Tuning a nanobody against a heavy-metal-associated domain

The target, from a heavy-metal-associated domain-containing protein of the Sporomusaceae: MSQQTVFTFTIEGMACNGCRSKAEKALQTVPGVALASVDLASKQARVEGNVSLPLLRQRIEDLGFTTLVQ

The starting nanobody (VHH): QVQLQESGGGLVEAGGSLRLSCLGSGLTSSFHVVGWFRQAPGKEREFVASINLYTGVMNYADSVKGRFTISRDNAKNTVYLQMSSLKPEDTAVYYCAGIDSRLERVWGQGTQVTVSS

This is the structural model for those sequences.
């Protein structure tokens, strides 16, 4: 039985490495996250863990960024 | 493509300690996050611990919290998993894994840890 789910989503409004780092850290500190990475060039986040996508999106949107799932 | 190689596995008695190493050429420049997973016979692979190489944030599975410590040595391009208070249920093949700068997952080959009672 797998306890890990992989989520990818886009973060808009992220213009610099400082923003990328804030977003990455916010995702990493969500309870249940195992691996989290944010790439500035593609604006993609990849998160693996036993965690809900709405919570991940909320944490990013609380920083002032927009999330897109597609 | 950067390769990850685990070492340090072996046979250890319950209550003992073991340190695993994950080495990758250019590991600290090629990965955002590196972690450890394990797979016991007949079970699915499960998360153990991770460290983000840019932010320093560490995460642990509840089953190992307080007993395992993840760390890194950037000069040696190595991530370590210090395992203490080992239990027979910790017996598994341990895999190093990471998410590189292009958001691609990279796996190592695995190292066996066997904890005898």
């Amino acid at each position: 039985m797998s306890q890990q789910t992989v989520f990818t989503f886009t973060i808009e409004g992220m213009a610099c490495n400082g923003c990328r780092s804030k977003a990455e850290k916010a995702l990493q500190t969500v309870p249940g996250v195992a691996l989290a990475s944010v790439d500035l060039a593609s604006k993609q986040a990849r998160v693996e863990g036993n965690v809900s996508l709405p919570l991940l999106r909320q944490r990013i949107e609380d920083l002032g960024f927009t999330t897109l799932v597609q | 493509q950067v390769q990850l190689q685990e070492s340090g596995g072996g046979l250890v008695e319950a209550g003992g300690s073991l340190r695993l190493s994950c080495l990758g050429s250019g590991l600290t420049s090629s990965f955002h996050v590196v972690g450890w997973f394990r797979q016991a016979p007949g079970k699915e692979r499960e998360f153990v611990a991770s460290i983000n190489l840019y932010t320093g944030v560490m995460n642990y599975a509840d089953s190992v919290k307080g007993r395992f410590t993840i760390s890194r040595d950037n000069a040696k391009n190595t991530v370590y998993l210090q395992m203490s208070s080992l239990k027979p249920e910790d017996t598994a093949v341990y895999y190093c894994a990471g998410i590189d700068s292009r958001l691609e997952r990279v796996w190592g080959q695995g190292t066996q840890v066997t904890v005898s009672s």

The site spans a target helix, bearing R20, E24, K25 and Q28, and the neighboring strands, where nonpolar A34 and L35 give way to S37, D39, R46 and E48. Broadly, the binder's CDR2 loop faces the helix, CDR3 covers the strands, and CDR1 reaches both. Numbering is sequential along each chain and follows no antibody scheme. All structures and outcomes here are computed rather than measured, so real binding may differ.

1. What happens with V33→A and G35→D in CDR1, N52→I in CDR2 and I99→D in CDR3? Binder V33 rests on target L35, G35 grazes it, and I99 covers L35, S37 and R46. N52 hydrogen-bonds to target E24 and touches Q28. Prediction: the modelled interaction gets much weaker, and the starting design remains the current lead. No reliable binding arrangement emerges. Two carboxylates beside a leucine are a plausible cause, though the four mutations cannot be separated.

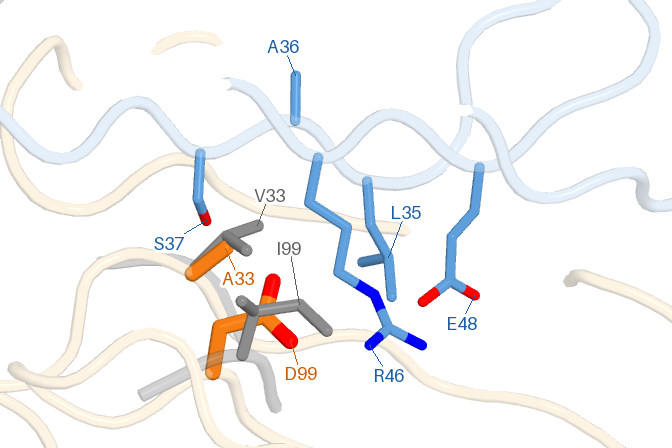
I99→D and V33→A overlaid on the earlier pose near target L35, S37 and R46, with old side chains gray, new ones orange and target residues blue. In every panel, a dashed line is a polar contact in that particular model; the text follows the consensus of the predictions, so the two can differ.

2. What does V57→P do in CDR2, where the valine lies against target K25 and Q28? Prediction: the mutant comes out ahead and becomes the current lead. Proline keeps both contacts and adds target T29, while binder E44 loses its hold on target S2. The compact ring may fit the helix surface and stiffen the loop.

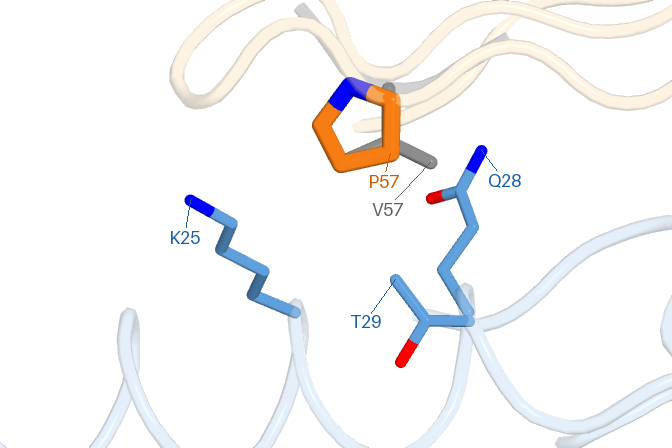
V57→P beside target K25, Q28 and T29.

3. How do V33→L, V34→I, P57→L and I99→T fare together? Binder V33 and I99 both lean on target L35, which V34 only brushes, and P57 sits on the helix. Prediction: the set is computed to be strongly unfavorable and is dropped. The nanobody's placement becomes uncertain, perhaps because its fit changes on helix and strands at once.

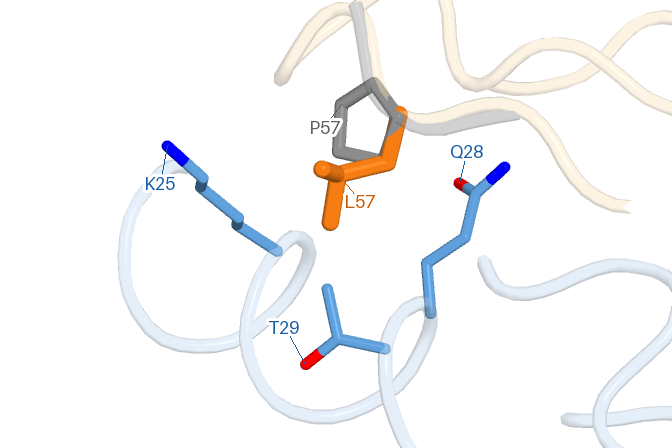
P57→L overlaid on the earlier pose, with target K25, Q28 and T29.

4. What about H32→L in CDR1 with I51→V in CDR2? In the current lead, H32 hydrogen-bonds to target R20, E24 and S37, while I51 hardly reaches Q28. Prediction: this mutant falls far behind. It yields no trustworthy complex to inspect, but a leucine side chain cannot make those hydrogen bonds, so H32→L is the likelier cause.

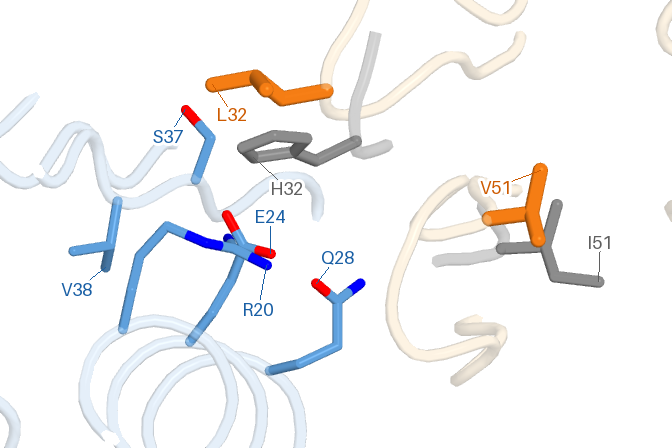
H32→L and I51→V with target R20, E24, Q28 and S37.

5. How does T55→N play out in CDR2, where threonine touches target K25? Prediction: the modelled interaction gets stronger, and the mutation joins P57 in the current lead. Asparagine hydrogen-bonds to the side chain and backbone of target S21. Binder Y54 also gains contact with S21 and a hydrogen bond to target N17, so a wider grip in this region may explain the gain.

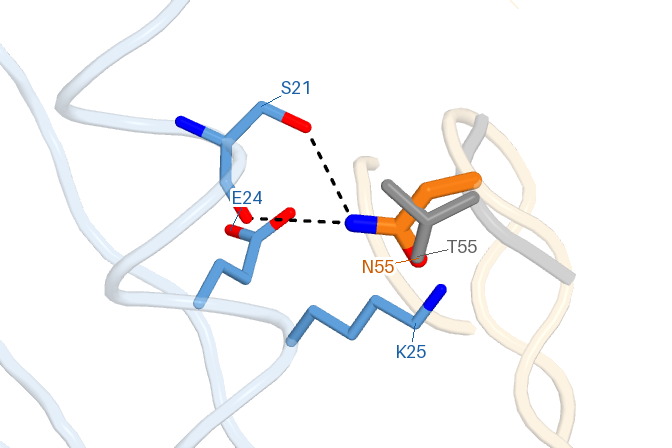
T55→N near target S21, E24 and K25.

6. What follows from H32→N, which puts an amide in place of the ring bonded to target R20, E24 and S37? Prediction: the change is about neutral, and the current lead keeps histidine. Asparagine holds on to E24 alone, and binder E44 picks up target M1. This suggests that E24 is the partner that matters most at this position.

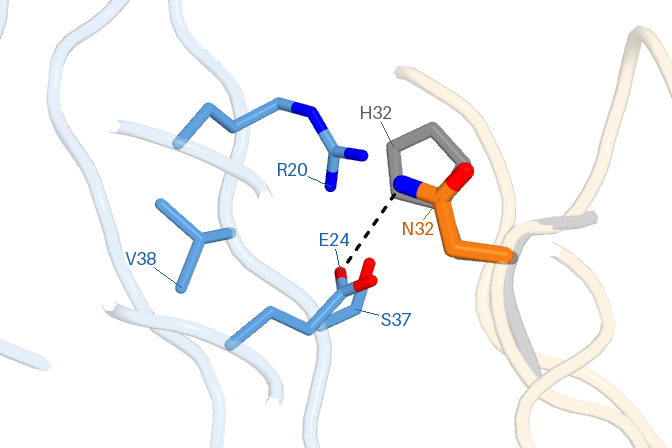
H32→N among target R20, E24, S37 and V38.

7. What is the effect of S101→G and L103→A in CDR3? Binder S101 skims target D39, while L103 lies across S37, D39, Q44 and R46, its backbone hydrogen-bonded to R46. Prediction: the pair is strongly deleterious, with no dependable docking. Alanine probably leaves much of that surface uncovered, and glycine may loosen the loop.

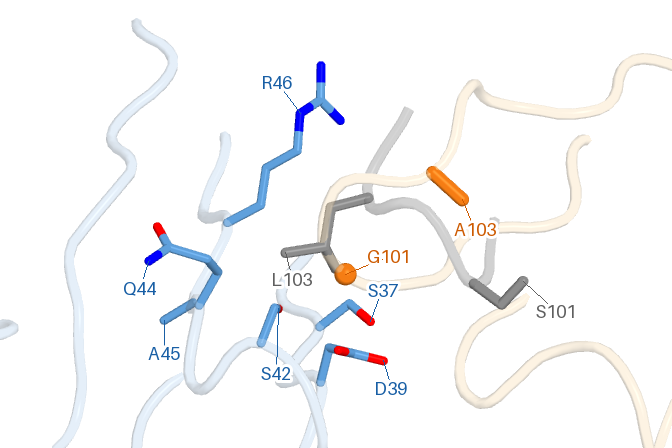
L103→A and S101→G with target S37, D39, Q44 and R46.

8. What does V33→F do alone, at the CDR1 position resting on target L35? Prediction: the mutant is far inferior by the score. It finds no convincing position on the target, possibly because the space that holds a valine is too tight for an aromatic ring.

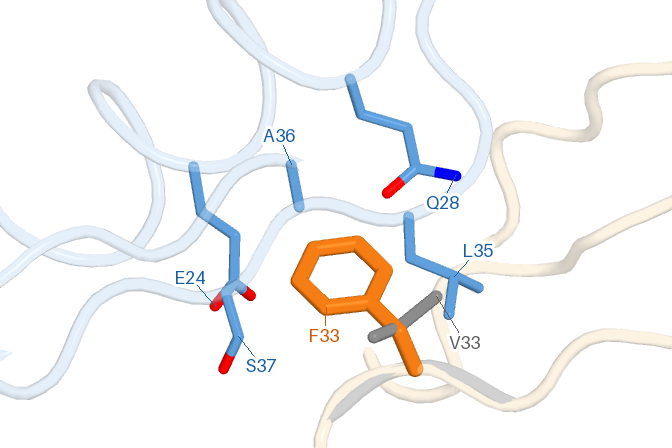
V33→F overlaid on the earlier pose, near target L35, A36 and S37.

9. How does V33→L combine with I99→M, L103→F and E104→Q in CDR3? Binder V33, I99 and L103 together cover the target strands from L35 to R46, and E104 has only glancing contact with R46. Prediction: the combination is computed to be highly unfavorable, and the binding geometry is left unresolved. All three packing residues stay hydrophobic, which hints that shape matters as well as greasiness.

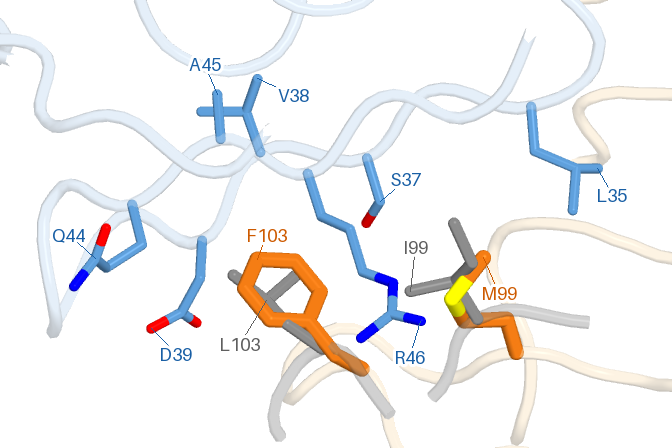
L103→F and I99→M with target L35, S37, D39 and R46.

10. And V33→E, which swaps the valine against target L35 for an acid? Prediction: the modelled interaction weakens sharply, with no credible complex. Burying a charge beside leucine would strip away its water without offering a partner. Together with the phenylalanine result, this points to a need for something small and nonpolar.

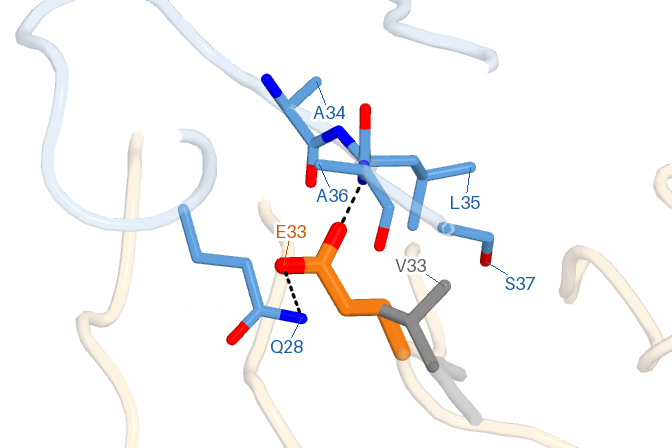
V33→E near target A34, L35 and A36.

11. What comes of I99→L in CDR3, where isoleucine now touches target L35, S37, R46 and E48? Prediction: the mutant finishes roughly level, so I99 stays. Leucine keeps the first three contacts and trades E48 for A36. A nonpolar side chain of the same size seems able to do the same job.

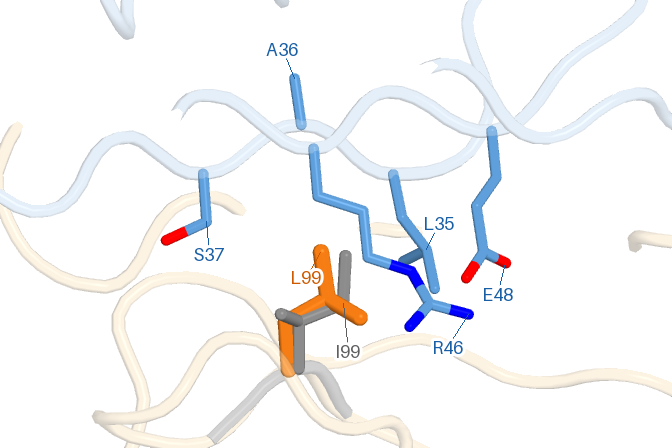
I99→L against target L35, A36, S37, R46 and E48.

12. What do N52→R and N59→H do in CDR2? Binder N52 hydrogen-bonds to target E24, and N59 to the backbone of target Q28 and V33. Prediction: the pair comes out far behind, and the nanobody cannot be placed reliably. Arginine might look like a natural partner for E24, but either larger residue could disrupt close-range hydrogen bonds.

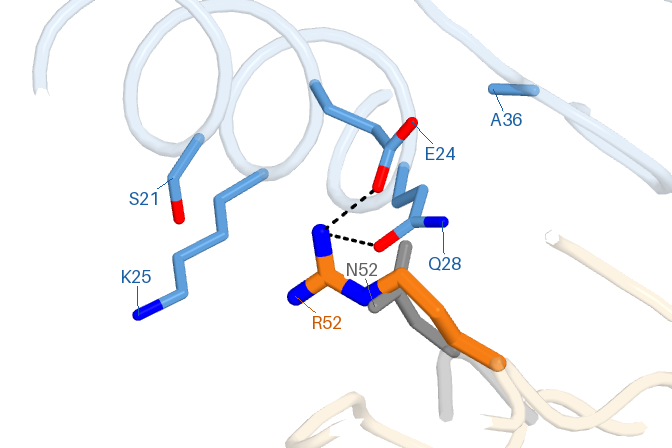
N52→R near target S21, E24, K25 and Q28.

13. Where do V34→I, S50→P, I99→P and L103→V take the design? Binder V34 grazes target L35, S50 hydrogen-bonds to the backbone of target A34, and I99 and L103 cover the strands. Prediction: the set is severely deleterious, and no clear binding mode appears. Proline lacks serine's hydroxyl and restricts the backbone, so either proline could distort the binding surface.

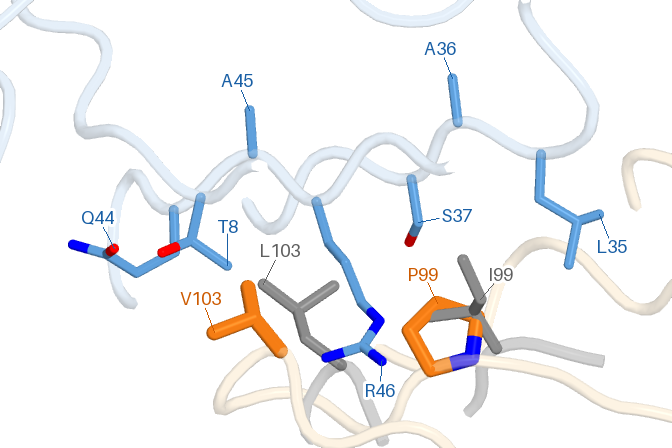
L103→V and I99→P with target L35, S37, Q44 and R46.

14. What results from S50→R, N52→D and Y54→H in CDR2, plus L103→I? The old residues contact, respectively, target A34, E24, N17 with S21, and the strands around D39. Prediction: the modelled interaction becomes much weaker. Binder R50 bonds to the backbone of target Q28, V33 and A34, and I103 keeps most of leucine's contacts. However, D52 sits near the like charge of E24, H54 scarcely meets the target, binder N55 loses its bonds to S21, and N59 loses its bond to Q28. The bulky arginine may displace CDR2, though it is not tested alone.

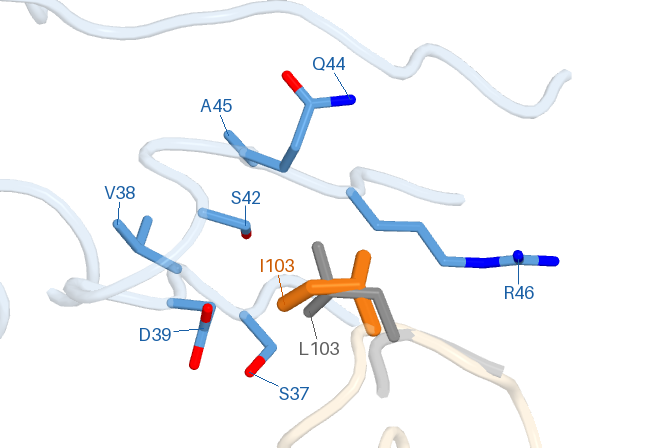
L103→I with target S37, V38, D39 and R46.

15. What does R105→N do in CDR3, where arginine forms a salt bridge with target E48? Prediction: this single mutation is computed to be very unfavorable. Asparagine still hydrogen-bonds to target R46 and E48, but neutral hydrogen bonds apparently cannot replace the charge pair.

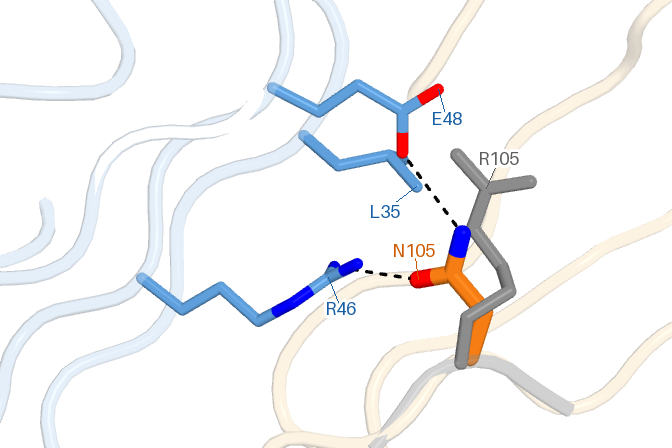
R105→N beside target L35, R46 and E48.

16. How do H32→N, N52→D, Y54→H and the reversion N55→T behave together? Binder H32 bonds to target R20, E24 and S37, N52 to E24, Y54 to N17, and N55 to S21. Prediction: the mutant is superior by the score, and all four mutations enter the current lead. N32 hydrogen-bonds to target E24, S37 and the backbone of V38, and T55 returns to K25. Yet H54 has no stable contact, and D52 lies close to negatively charged E24. The V38 bond may help, but the contacts do not fully explain the gain.

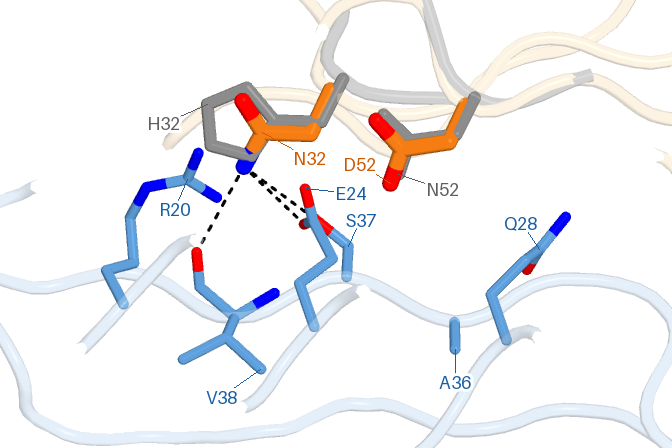
H32→N and N52→D with target R20, E24, S37 and V38.

17. What about T28→I in CDR1 and E104→R in CDR3? Binder T28 makes no consistent contact, and E104 only brushes target R46. Prediction: the pair is beneficial and is carried into the current lead. Neither new side chain steadily touches the target. Instead, binder R102 gains a salt bridge to target D39, the backbone of D100 bonds to S37, and I99 reaches E48, while L103 loses its backbone bond to R46. The charge reversal may reposition CDR3, although a contribution from I28 cannot be excluded.

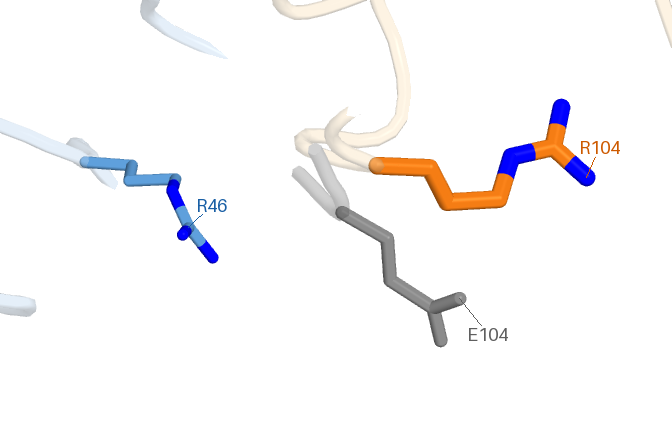
E104→R near target R46.

18. What happens when the reversions N32→H, D52→N and P57→V come with M58→K in CDR2? Binder N32 bonds to target E24, S37 and V38, D52 abuts E24, P57 lies on K25, Q28 and T29, and M58 has no lasting contact. Prediction: the mutant comes out behind, and the current lead stands. N52 replaces the like-charge pairing with hydrogen bonds to target E24 and Q28. But V57 misses T29, H32 touches S37 without bonding to it, and binder T55, I99 and D100 lose contacts with S21, E48 and S37, respectively. These scattered losses may outweigh the local gain.

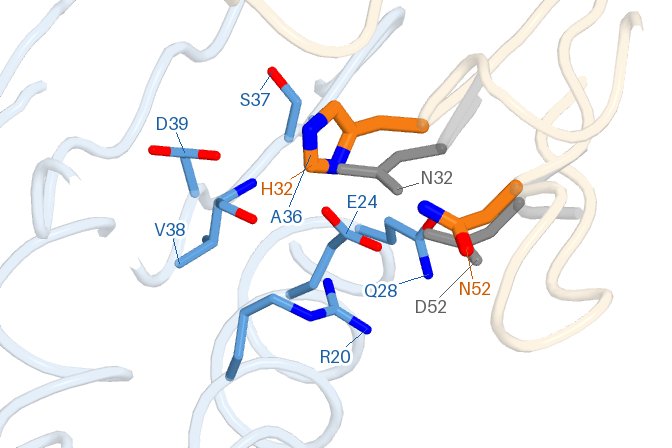
N32→H and D52→N with target E24, Q28, S37 and V38.

The best design overall is mutant 17, which comes out far ahead of the start in the prediction and has a confidently modelled interface. It carries T28→I, H32→N, N52→D, Y54→H, V57→P and E104→R.

Its sequence: QVQLQESGGGLVEAGGSLRLSCLGSGLISSFNVVGWFRQAPGKEREFVASIDLHTGPMNYADSVKGRFTISRDNAKNTVYLQMSSLKPEDTAVYYCAGIDSRLRRVWGQGTQVTVSS

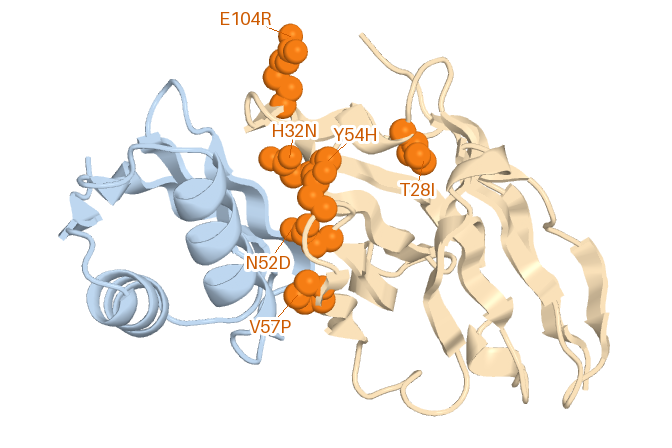
The whole final complex, with the target pale blue, the binder pale orange and side chains that differ from the start as orange spheres.

On the target's strands, the predictions favor closely fitted aliphatic side chains. Binder V33 and I99 meet target L35, with framework F37 and F47 covering L35 and A34 alongside. Position 33 does best small and nonpolar, while position 99 accepts isoleucine or leucine. L103 spans the surface from target S37 to R46, and every mutant that replaces it falls far behind, though always with other mutations present. Beside this patch, positive charge is favored opposite the target's acids: binder R105 against E48 has direct support, and R102 against D39 accompanies a gain.

Toward the helix, the predictions favor a hydrogen-bonding residue at binder position 32, asparagine or histidine, facing target E24, and proline at 57 against K25, Q28 and T29. Compact, polar S50 and N59 bond to the target backbone and appear worth keeping. Positions 52, 54 and 55 seem to depend on their neighbors, since D52 and H54 occur in both a gain and a large loss, and N55 helps alone yet is absent from the best design.

The predictions argue against bulk or negative charge at binder position 33 and against giving up the salt bridge at 105. Less directly, they discourage a nonpolar residue at 32, prolines at 50 and 99, and large side chains where small ones bond to the target backbone.